Side-chain recognition of a Haliscomenobacter leucine-rich repeat protein by a minibinder

The target is a leucine-rich repeat domain-containing protein from Haliscomenobacter sp.

Target sequence: MSKEALKRIKENKKSKAKELDLSDCGLNELPKELEELVWLTELDCSNNLIRDLDPIAKLSNLTSLDCTQQSN

Starting binder sequence: NEEADKQFKNAVDMRTQAFTLIGKNKFKKKLSEKEFEKIKKSFLKDIQVIVKKYIGKDMSKGSEAYKNFKKDFSKAVKKFKKKLEKQAEKNQ

Modelled complex:
């Protein structure tokens, strides 16, 4: 479980920044809290071990996603 | 190299699945399954063109090729979203 990723999500909730960087956070799944960030247009979740992208399904404004180097 | 090409294709597949999921979730009550699949097929064709354009190139973060790939992919996503929106408007 990545405390750093949850910290960055919490900070994004306050700032409402349209970009969020969760790269290299030791994630094996995207936090459910990500679903709340509906203002995001860009998400970087690269350099993690994420297999399931369901949490981004409600991020209707997203147009850019970096998910490179996900390994199965 | 062959391993880098596999990683690129996998990253494209993940991106494609993500934006397909976003589109399906947003429009599932406004589009029939057949309407969505037709527009998804158009999106997949655009992605195939992008894969062919960038396969074998340096996809490291910061490279010019990666910057251009992101731009092309975002454009395809916006086109996909626009087609979904237009079809949903017709159905209302």
């Amino acid at each position: 479980m990545s405390k750093e990723a949850l910290k960055r999500i919490k900070e994004n909730k306050k700032s409402k920044a349209k970009e969020l960087d969760l790269s290299d956070c030791g994630l094996n799944e995207l936090p459910k809290e990500l679903e709340e960030l509906v203002w995001l247009t860009e998400l970087d979740c690269s350099n993690n071990l994420i297999r399931d992208l369901d949490p981004i399904a409600k991020l209707s404004n997203l147009t850019s996603l970096d998910c490179t180097q996900q390994s199965n | 190299n062959e391993e880098a090409d596999k990683q690129f294709k996998n990253a494209v597949d993940m991106r494609t699945q993500a934006f397909t999921l976003i589109g399906k979730n947003k429009f599932k009550k406004k589009l029939s399954e057949k309407e969505f699949e037709k527009i998804k097929k158009s999106f997949l064709k655009d992605i195939q063109v992008i894969v062919k354009k960038y396969i074998g190139k340096d996809m490291s973060k910061g490279s010019e090729a990666y910057k251009n790939f992101k731009k092309d992919f975002s454009k395809a996503v916006k086109k996909f979203k626009k087609k979904l929106e237009k079809q949903a408007e017709k159905n209302q």

All structures and binding effects described here are computed predictions rather than measurements.

1. K61H and K81S together have a negative predicted effect relative to the parent, the best design so far and here the starting binder. In a binder loop, K61 forms a salt bridge with target D44 and a hydrogen bond to S46; the shorter, largely neutral histidine bonds to target D66 instead. On binder helix 3, K81 hydrogen-bonds to the backbone of target S60 and L62, which serine seems too short to reach.

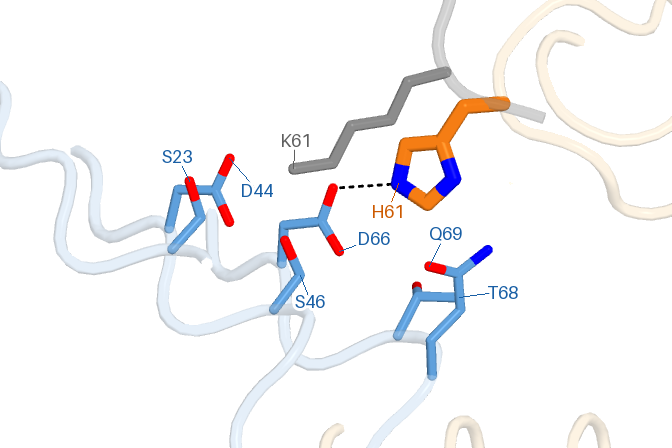
K61H near target D44, S46 and D66, with the old side chain gray, the new one orange and target residues blue. Here and below, any dashes link polar atoms that lie close in one sampled model; the discussion ignores those that don't recur across predictions.

2. For K61R with K81L, the predicted effect is negative. Arginine keeps the lysine's partners and adds a salt bridge to target D66, but leucine, whose side chain cannot hydrogen-bond, only grazes target L62 and T63. The loss at 81 may outweigh the richer contacts at 61. The parent stays.

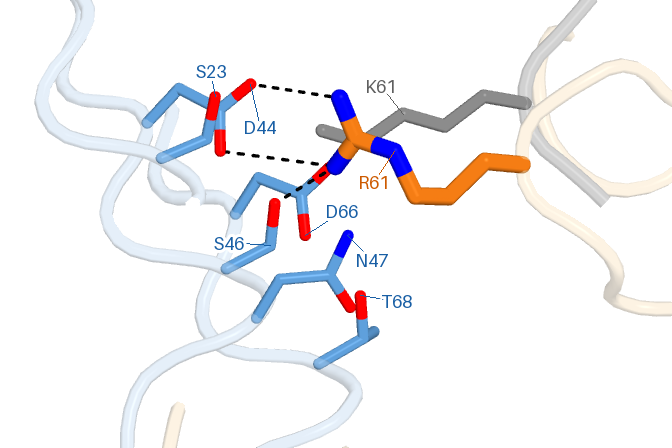
K61R beside target D44, S46 and D66.

3. Pairing F19Q with K61R has a strongly negative predicted effect. The parent's F19, on helix 1, lies across target L62, T63, S64 and L65, whereas the variant cannot be placed reliably on the target. Since K61R still allowed a defined complex in round 2, replacing the aromatic ring with a polar amide is the likelier cause.

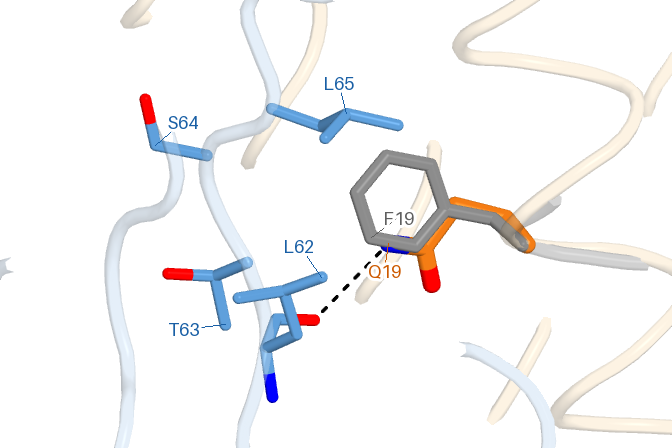
F19Q with target L62, T63, S64 and L65.

4. The predicted effect of A11S and K26Q, both on helix 1, is positive. A11 only brushes target C67 and T68, while serine adds little bulk and supplies a hydroxyl that bonds to T68. Q26 rests against target S60 as the lysine did. The new bond is a plausible explanation, although neither substitution is tested alone. Both are carried forward.

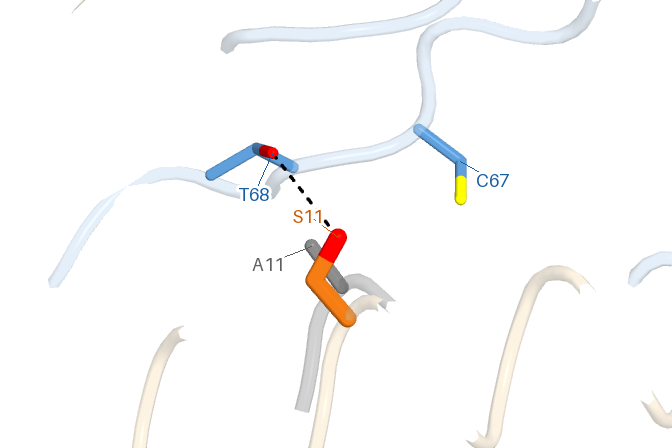
A11S next to target C67 and T68.

5. Q7I and M14R, also on helix 1, give a positive predicted effect. Like methionine, R14 packs against target L53 and C67, but its guanidinium group also hydrogen-bonds to Q69 and the backbone of I50 and C67. Arginine seems suited to a site that offers both nonpolar surface and backbone carbonyls. Binder R15 gains a bond to target T68, while I7 gives up the glutamine's bond to target S71 and merely skims T68 to Q70. The pair enters the parent.

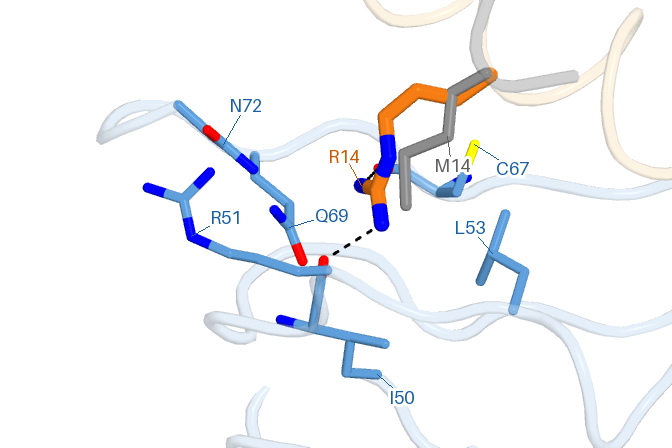
M14R among target I50, L53, C67 and Q69.

6. With I7L and F19T, the predicted effect is strongly negative. Position 7 remains marginal, but threonine retains none of the phenylalanine's steady packing along target L62 to L65. Contacts shift elsewhere too, with binder L21 leaving target D54 and R15 losing T68. A small side chain at 19 probably leaves the helix poorly seated.

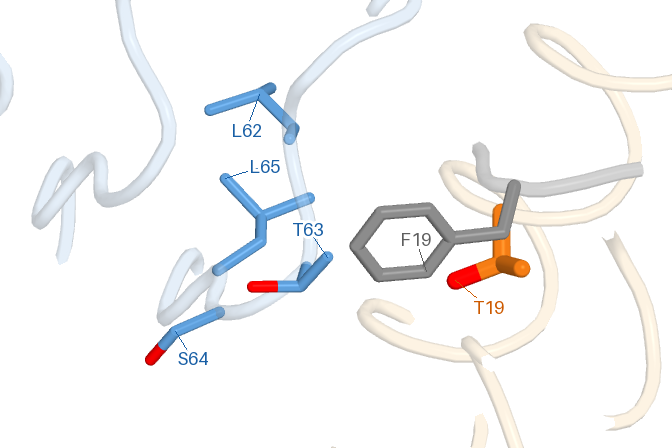
F19T facing target L62 through L65.

7. V77T and K81Y, on helix 3, are essentially neutral in predicted effect. Threonine, similar in shape to valine, preserves the packing on target T63. Tyrosine trades the lysine's backbone bond at target S60 for one at L62 and also leans on T63, suggesting that another long hydrogen-bond donor can serve here. The parent is retained.

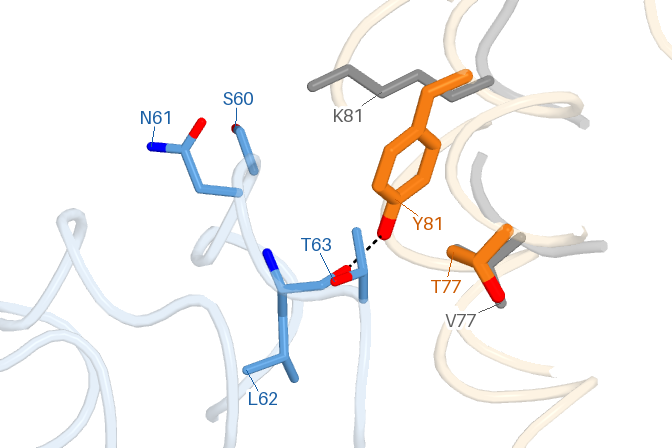
K81Y and V77T near target S60, L62 and T63.

8. Restoring methionine through R14M, together with Y66S, has a negative predicted effect. M14 packs on target R51, L53 and C67 but cannot reproduce the arginine's hydrogen bonds. On helix 3, binder Y66 bonds to target D66, whereas the much shorter serine makes no stable contact. Either loss could contribute.

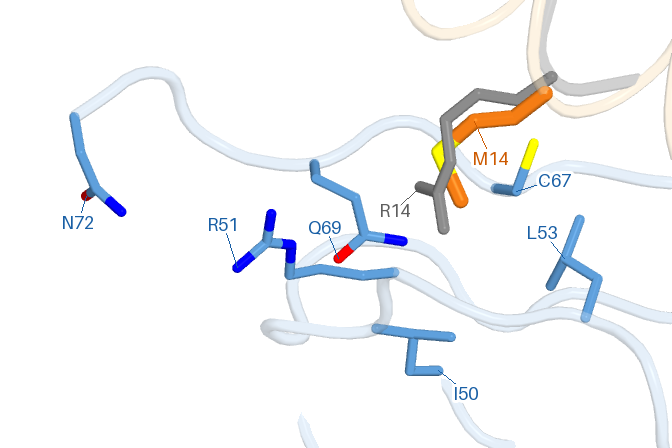
R14M with target I50, R51, L53, C67 and Q69.

9. The combination of I7E and L21N is negative in predicted effect. On helix 1, L21 covers target D54 and A57, while the polar asparagine scarcely meets A57. E7 finds no steady partner, and binder S11 loses its hold on target T68. Nonpolar bulk appears useful at 21, though the disturbance near 7 may also matter.

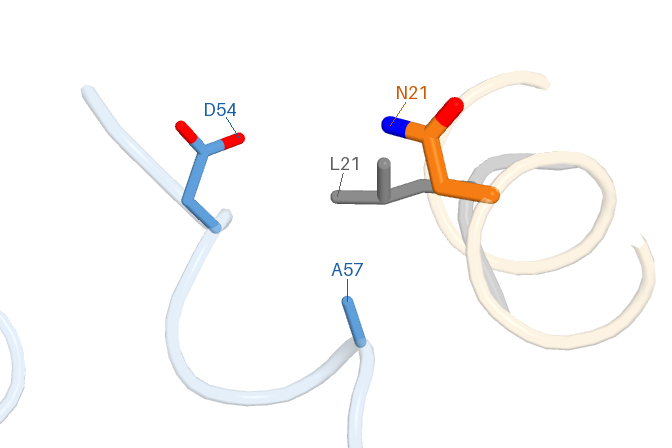
L21N beside target D54 and A57.

10. R15M and Q26L produce a strongly negative predicted effect. From helix 1, R15 forms a salt bridge with target D66, hydrogen-bonds to T68 and the L65 backbone, and packs along L65 and D66. Methionine keeps only the packing on L65. Because L26 still rests on target S60, the lost charge and hydrogen bonds at 15 are the more probable cause.

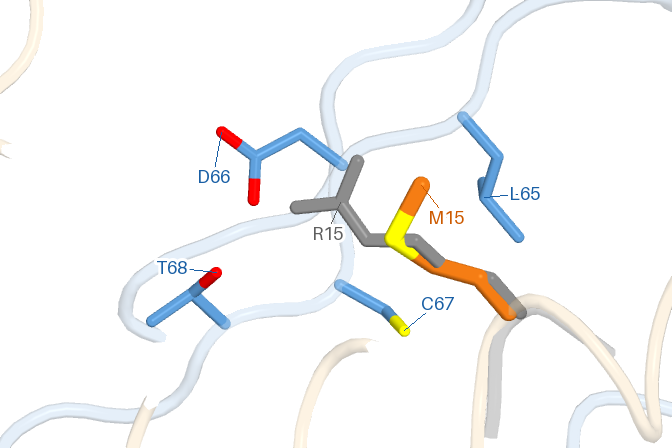
R15M facing target L65, D66 and T68.

11. For F19Y with L21F, the predicted effect is strongly negative. The parent packs these positions against target L62 to L65 and against D54 and A57, respectively, but the variant has no reliable binding arrangement. The added hydroxyl at 19 or the larger side chain at 21 may fit poorly; no contacts are available to distinguish them.

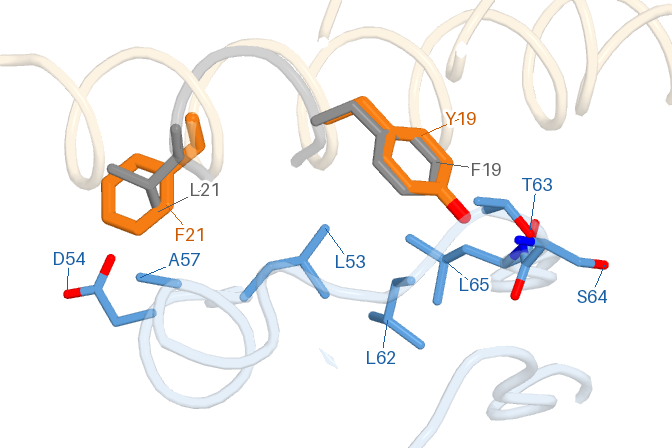
F19Y and L21F with target D54, A57 and L62 through L65.

12. Introducing R14H and Q26A has a strongly negative predicted effect. Histidine makes only glancing contact with target L53 and C67 and none of the arginine's hydrogen bonds, while alanine no longer reaches S60. Binder R15 also loses its bond to target T68. Both replacements seem too short for their sites.

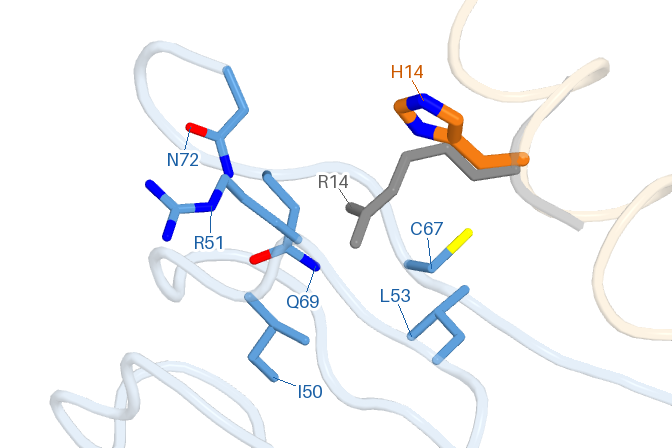
R14H near target I50, L53, C67 and Q69.

13. The predicted effect of R15K with Y66D is negative. Lysine preserves the bond to the target L65 backbone but loses the D66 salt bridge and the T68 bond, suggesting that charge alone cannot replace a branched guanidinium group. The binder's new aspartate makes no steady contact and may be repelled by target D66, which now pairs with binder K61.

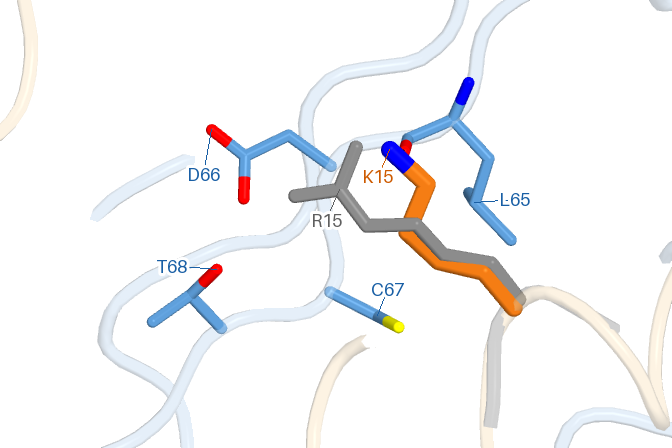
R15K alongside target L65, D66, C67 and T68.

14. F19H combined with N25S is strongly negative in predicted effect. The smaller, more polar histidine ring packs on target L62 and T63 but leaves S64 and L65. Further along helix 1, serine loses the asparagine's bond to the target A57 backbone. The result fits a need for phenylalanine at 19, although that substitution is not isolated.

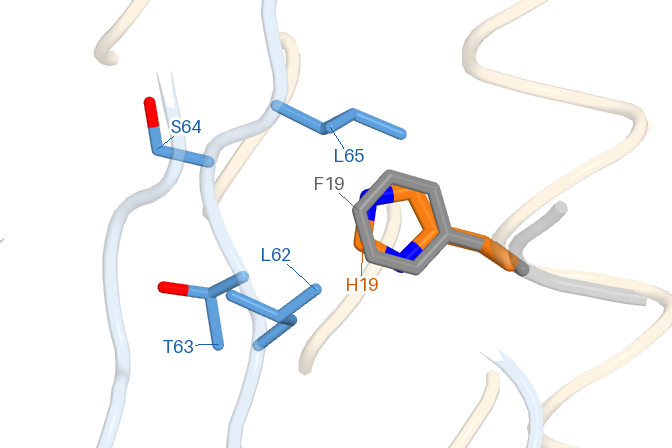
F19H against target L62, T63, S64 and L65.

15. When R15K accompanies Y66L, the predicted effect is strongly negative. K15 again holds target L65 without D66 or T68, and leucine cannot replace the tyrosine's hydrogen bond. Binder K61 also loses target D44 and S46. This design differs from that of round 13 only at binder position 66, so leucine is the less favorable choice alongside K15, perhaps because it unsettles the nearby loop.

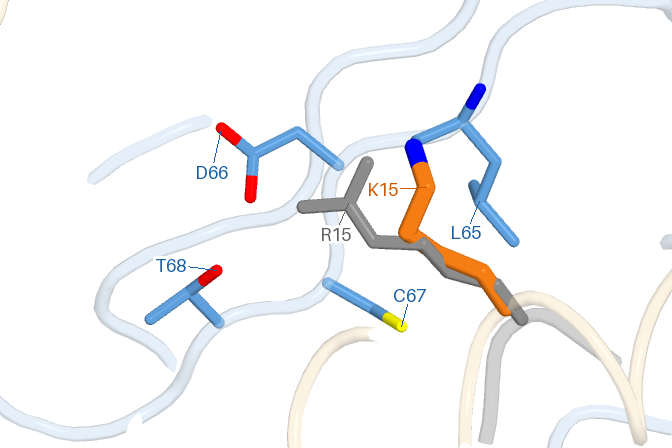
R15K near target L65, D66 and T68.

16. N25H and F73M have a positive predicted effect. Histidine packs on target A57 in place of the asparagine's backbone hydrogen bond. Position 73, on helix 3, has no steady target contact before or after, and neighboring binder S74 loses its bond to the target T63 backbone. These contacts do not readily explain the gain. Both substitutions pass into the parent.

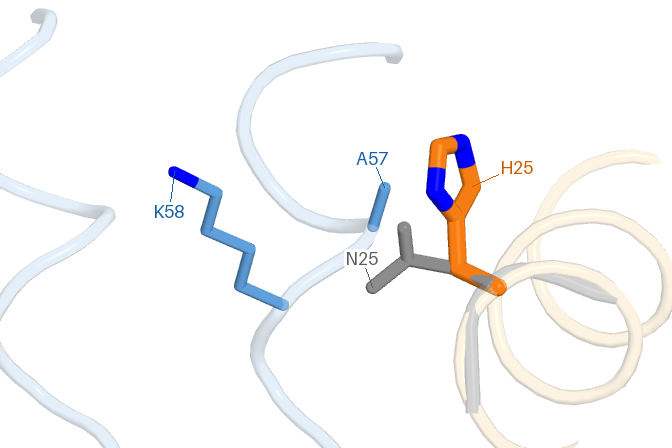
N25H beside target A57 and K58.

17. R14V with K78G gives a strongly negative predicted effect. Valine touches only target C67, giving up the arginine's backbone bonds and its packing on L53. Glycine removes the packing of K78 on target T63 and may destabilize helix 3. Binder R15, A18 and L21 also lose contacts, suggesting a wider loosening of the interface.

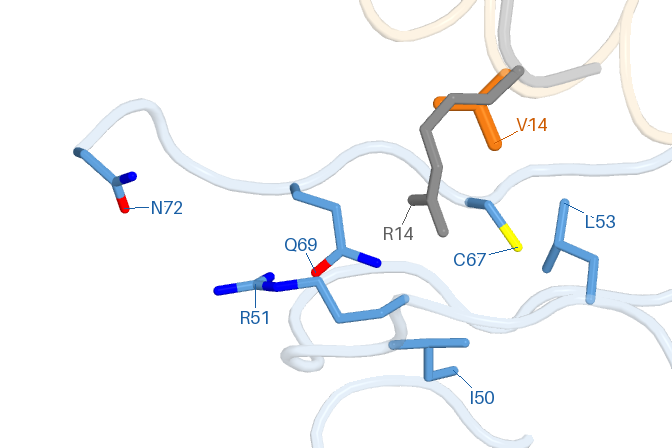
R14V with target I50, L53 and C67.

18. For I7M and K70Y, the predicted effect is strongly negative. Position 7 stays peripheral, just brushing target Q69. On helix 3, the parent's K70 forms a salt bridge with target E42; tyrosine instead hydrogen-bonds to E42 and packs on S64. The neutral group may be a poor substitute for the charge, though I7M could share responsibility.

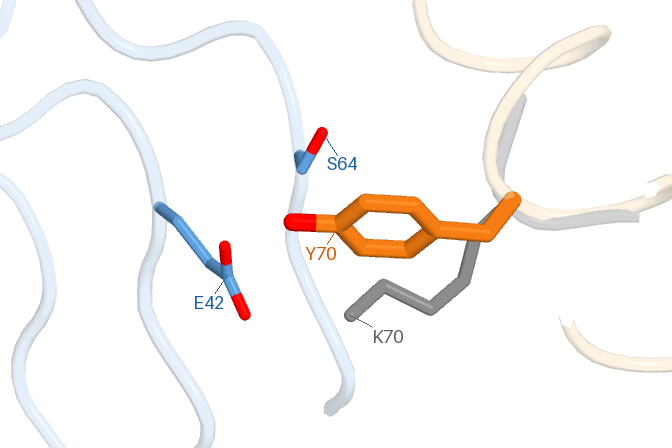
K70Y near target E42 and S64.

19. Together, K6R and A18G have a negative predicted effect. Neither residue at 6 engages the target steadily. A18 packs its methyl group on target I56, whereas glycine makes only faint contact with L53, I56 and L65, and binder R15 loses T68. Glycine probably leaves a small gap and makes helix 1 more flexible.

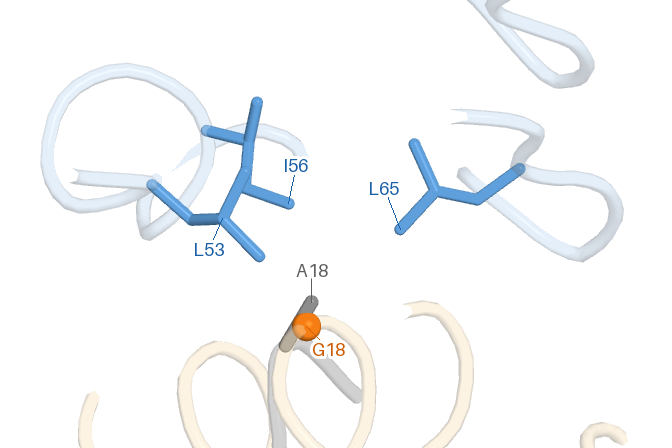
A18G facing target L53, I56 and L65.

The best design overall comes from round 16 and carries Q7I, A11S, M14R, K26Q, N25H and F73M. Their combined predicted effect relative to the start is strongly positive, and the interface is modelled with confidence.

Final binder sequence: NEEADKIFKNSVDRRTQAFTLIGKHQFKKKLSEKEFEKIKKSFLKDIQVIVKKYIGKDMSKGSEAYKNFKKDMSKAVKKFKKKLEKQAEKNQ

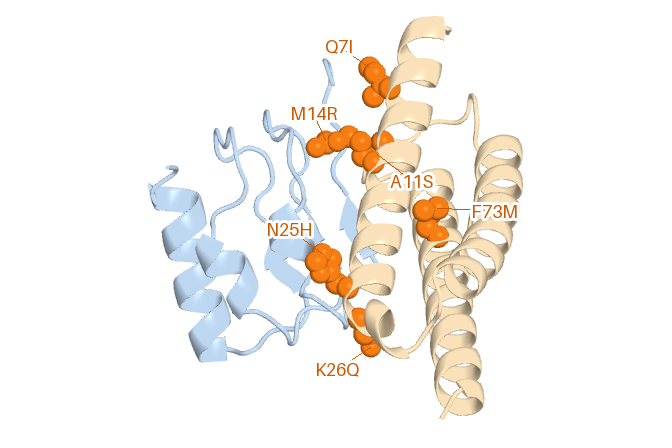
The final complex, with the target pale blue, the binder pale orange and side chains that differ from the start as orange spheres.

The predictions favor a binder whose helix 1 combines nonpolar packing with long hydrogen-bond donors, although the paired substitutions leave individual contributions uncertain. Binder F19 covers target L62 to L65, while A18, L21 and I22 pack around D54, I56 and A57. R14 reaches the target backbone at I50 and C67, R15 engages L65, D66 and T68, and a small hydroxyl at 11 adds a bond to T68. At the end of this helix, H25 and Q26 rest on target A57 and S60.

Elsewhere, the favored binder meets the target's acidic strand residues with K61 at D44, K70 at E42 and Y66 at D66. It also packs V77 and K78 on target T63 and places a long donor, lysine or tyrosine, at 81. The predictions argue against replacing F19, even with another aromatic residue, shortening or neutralizing either arginine, removing the tyrosine at 66 or the charge at 70, and introducing glycine into the contacting helices.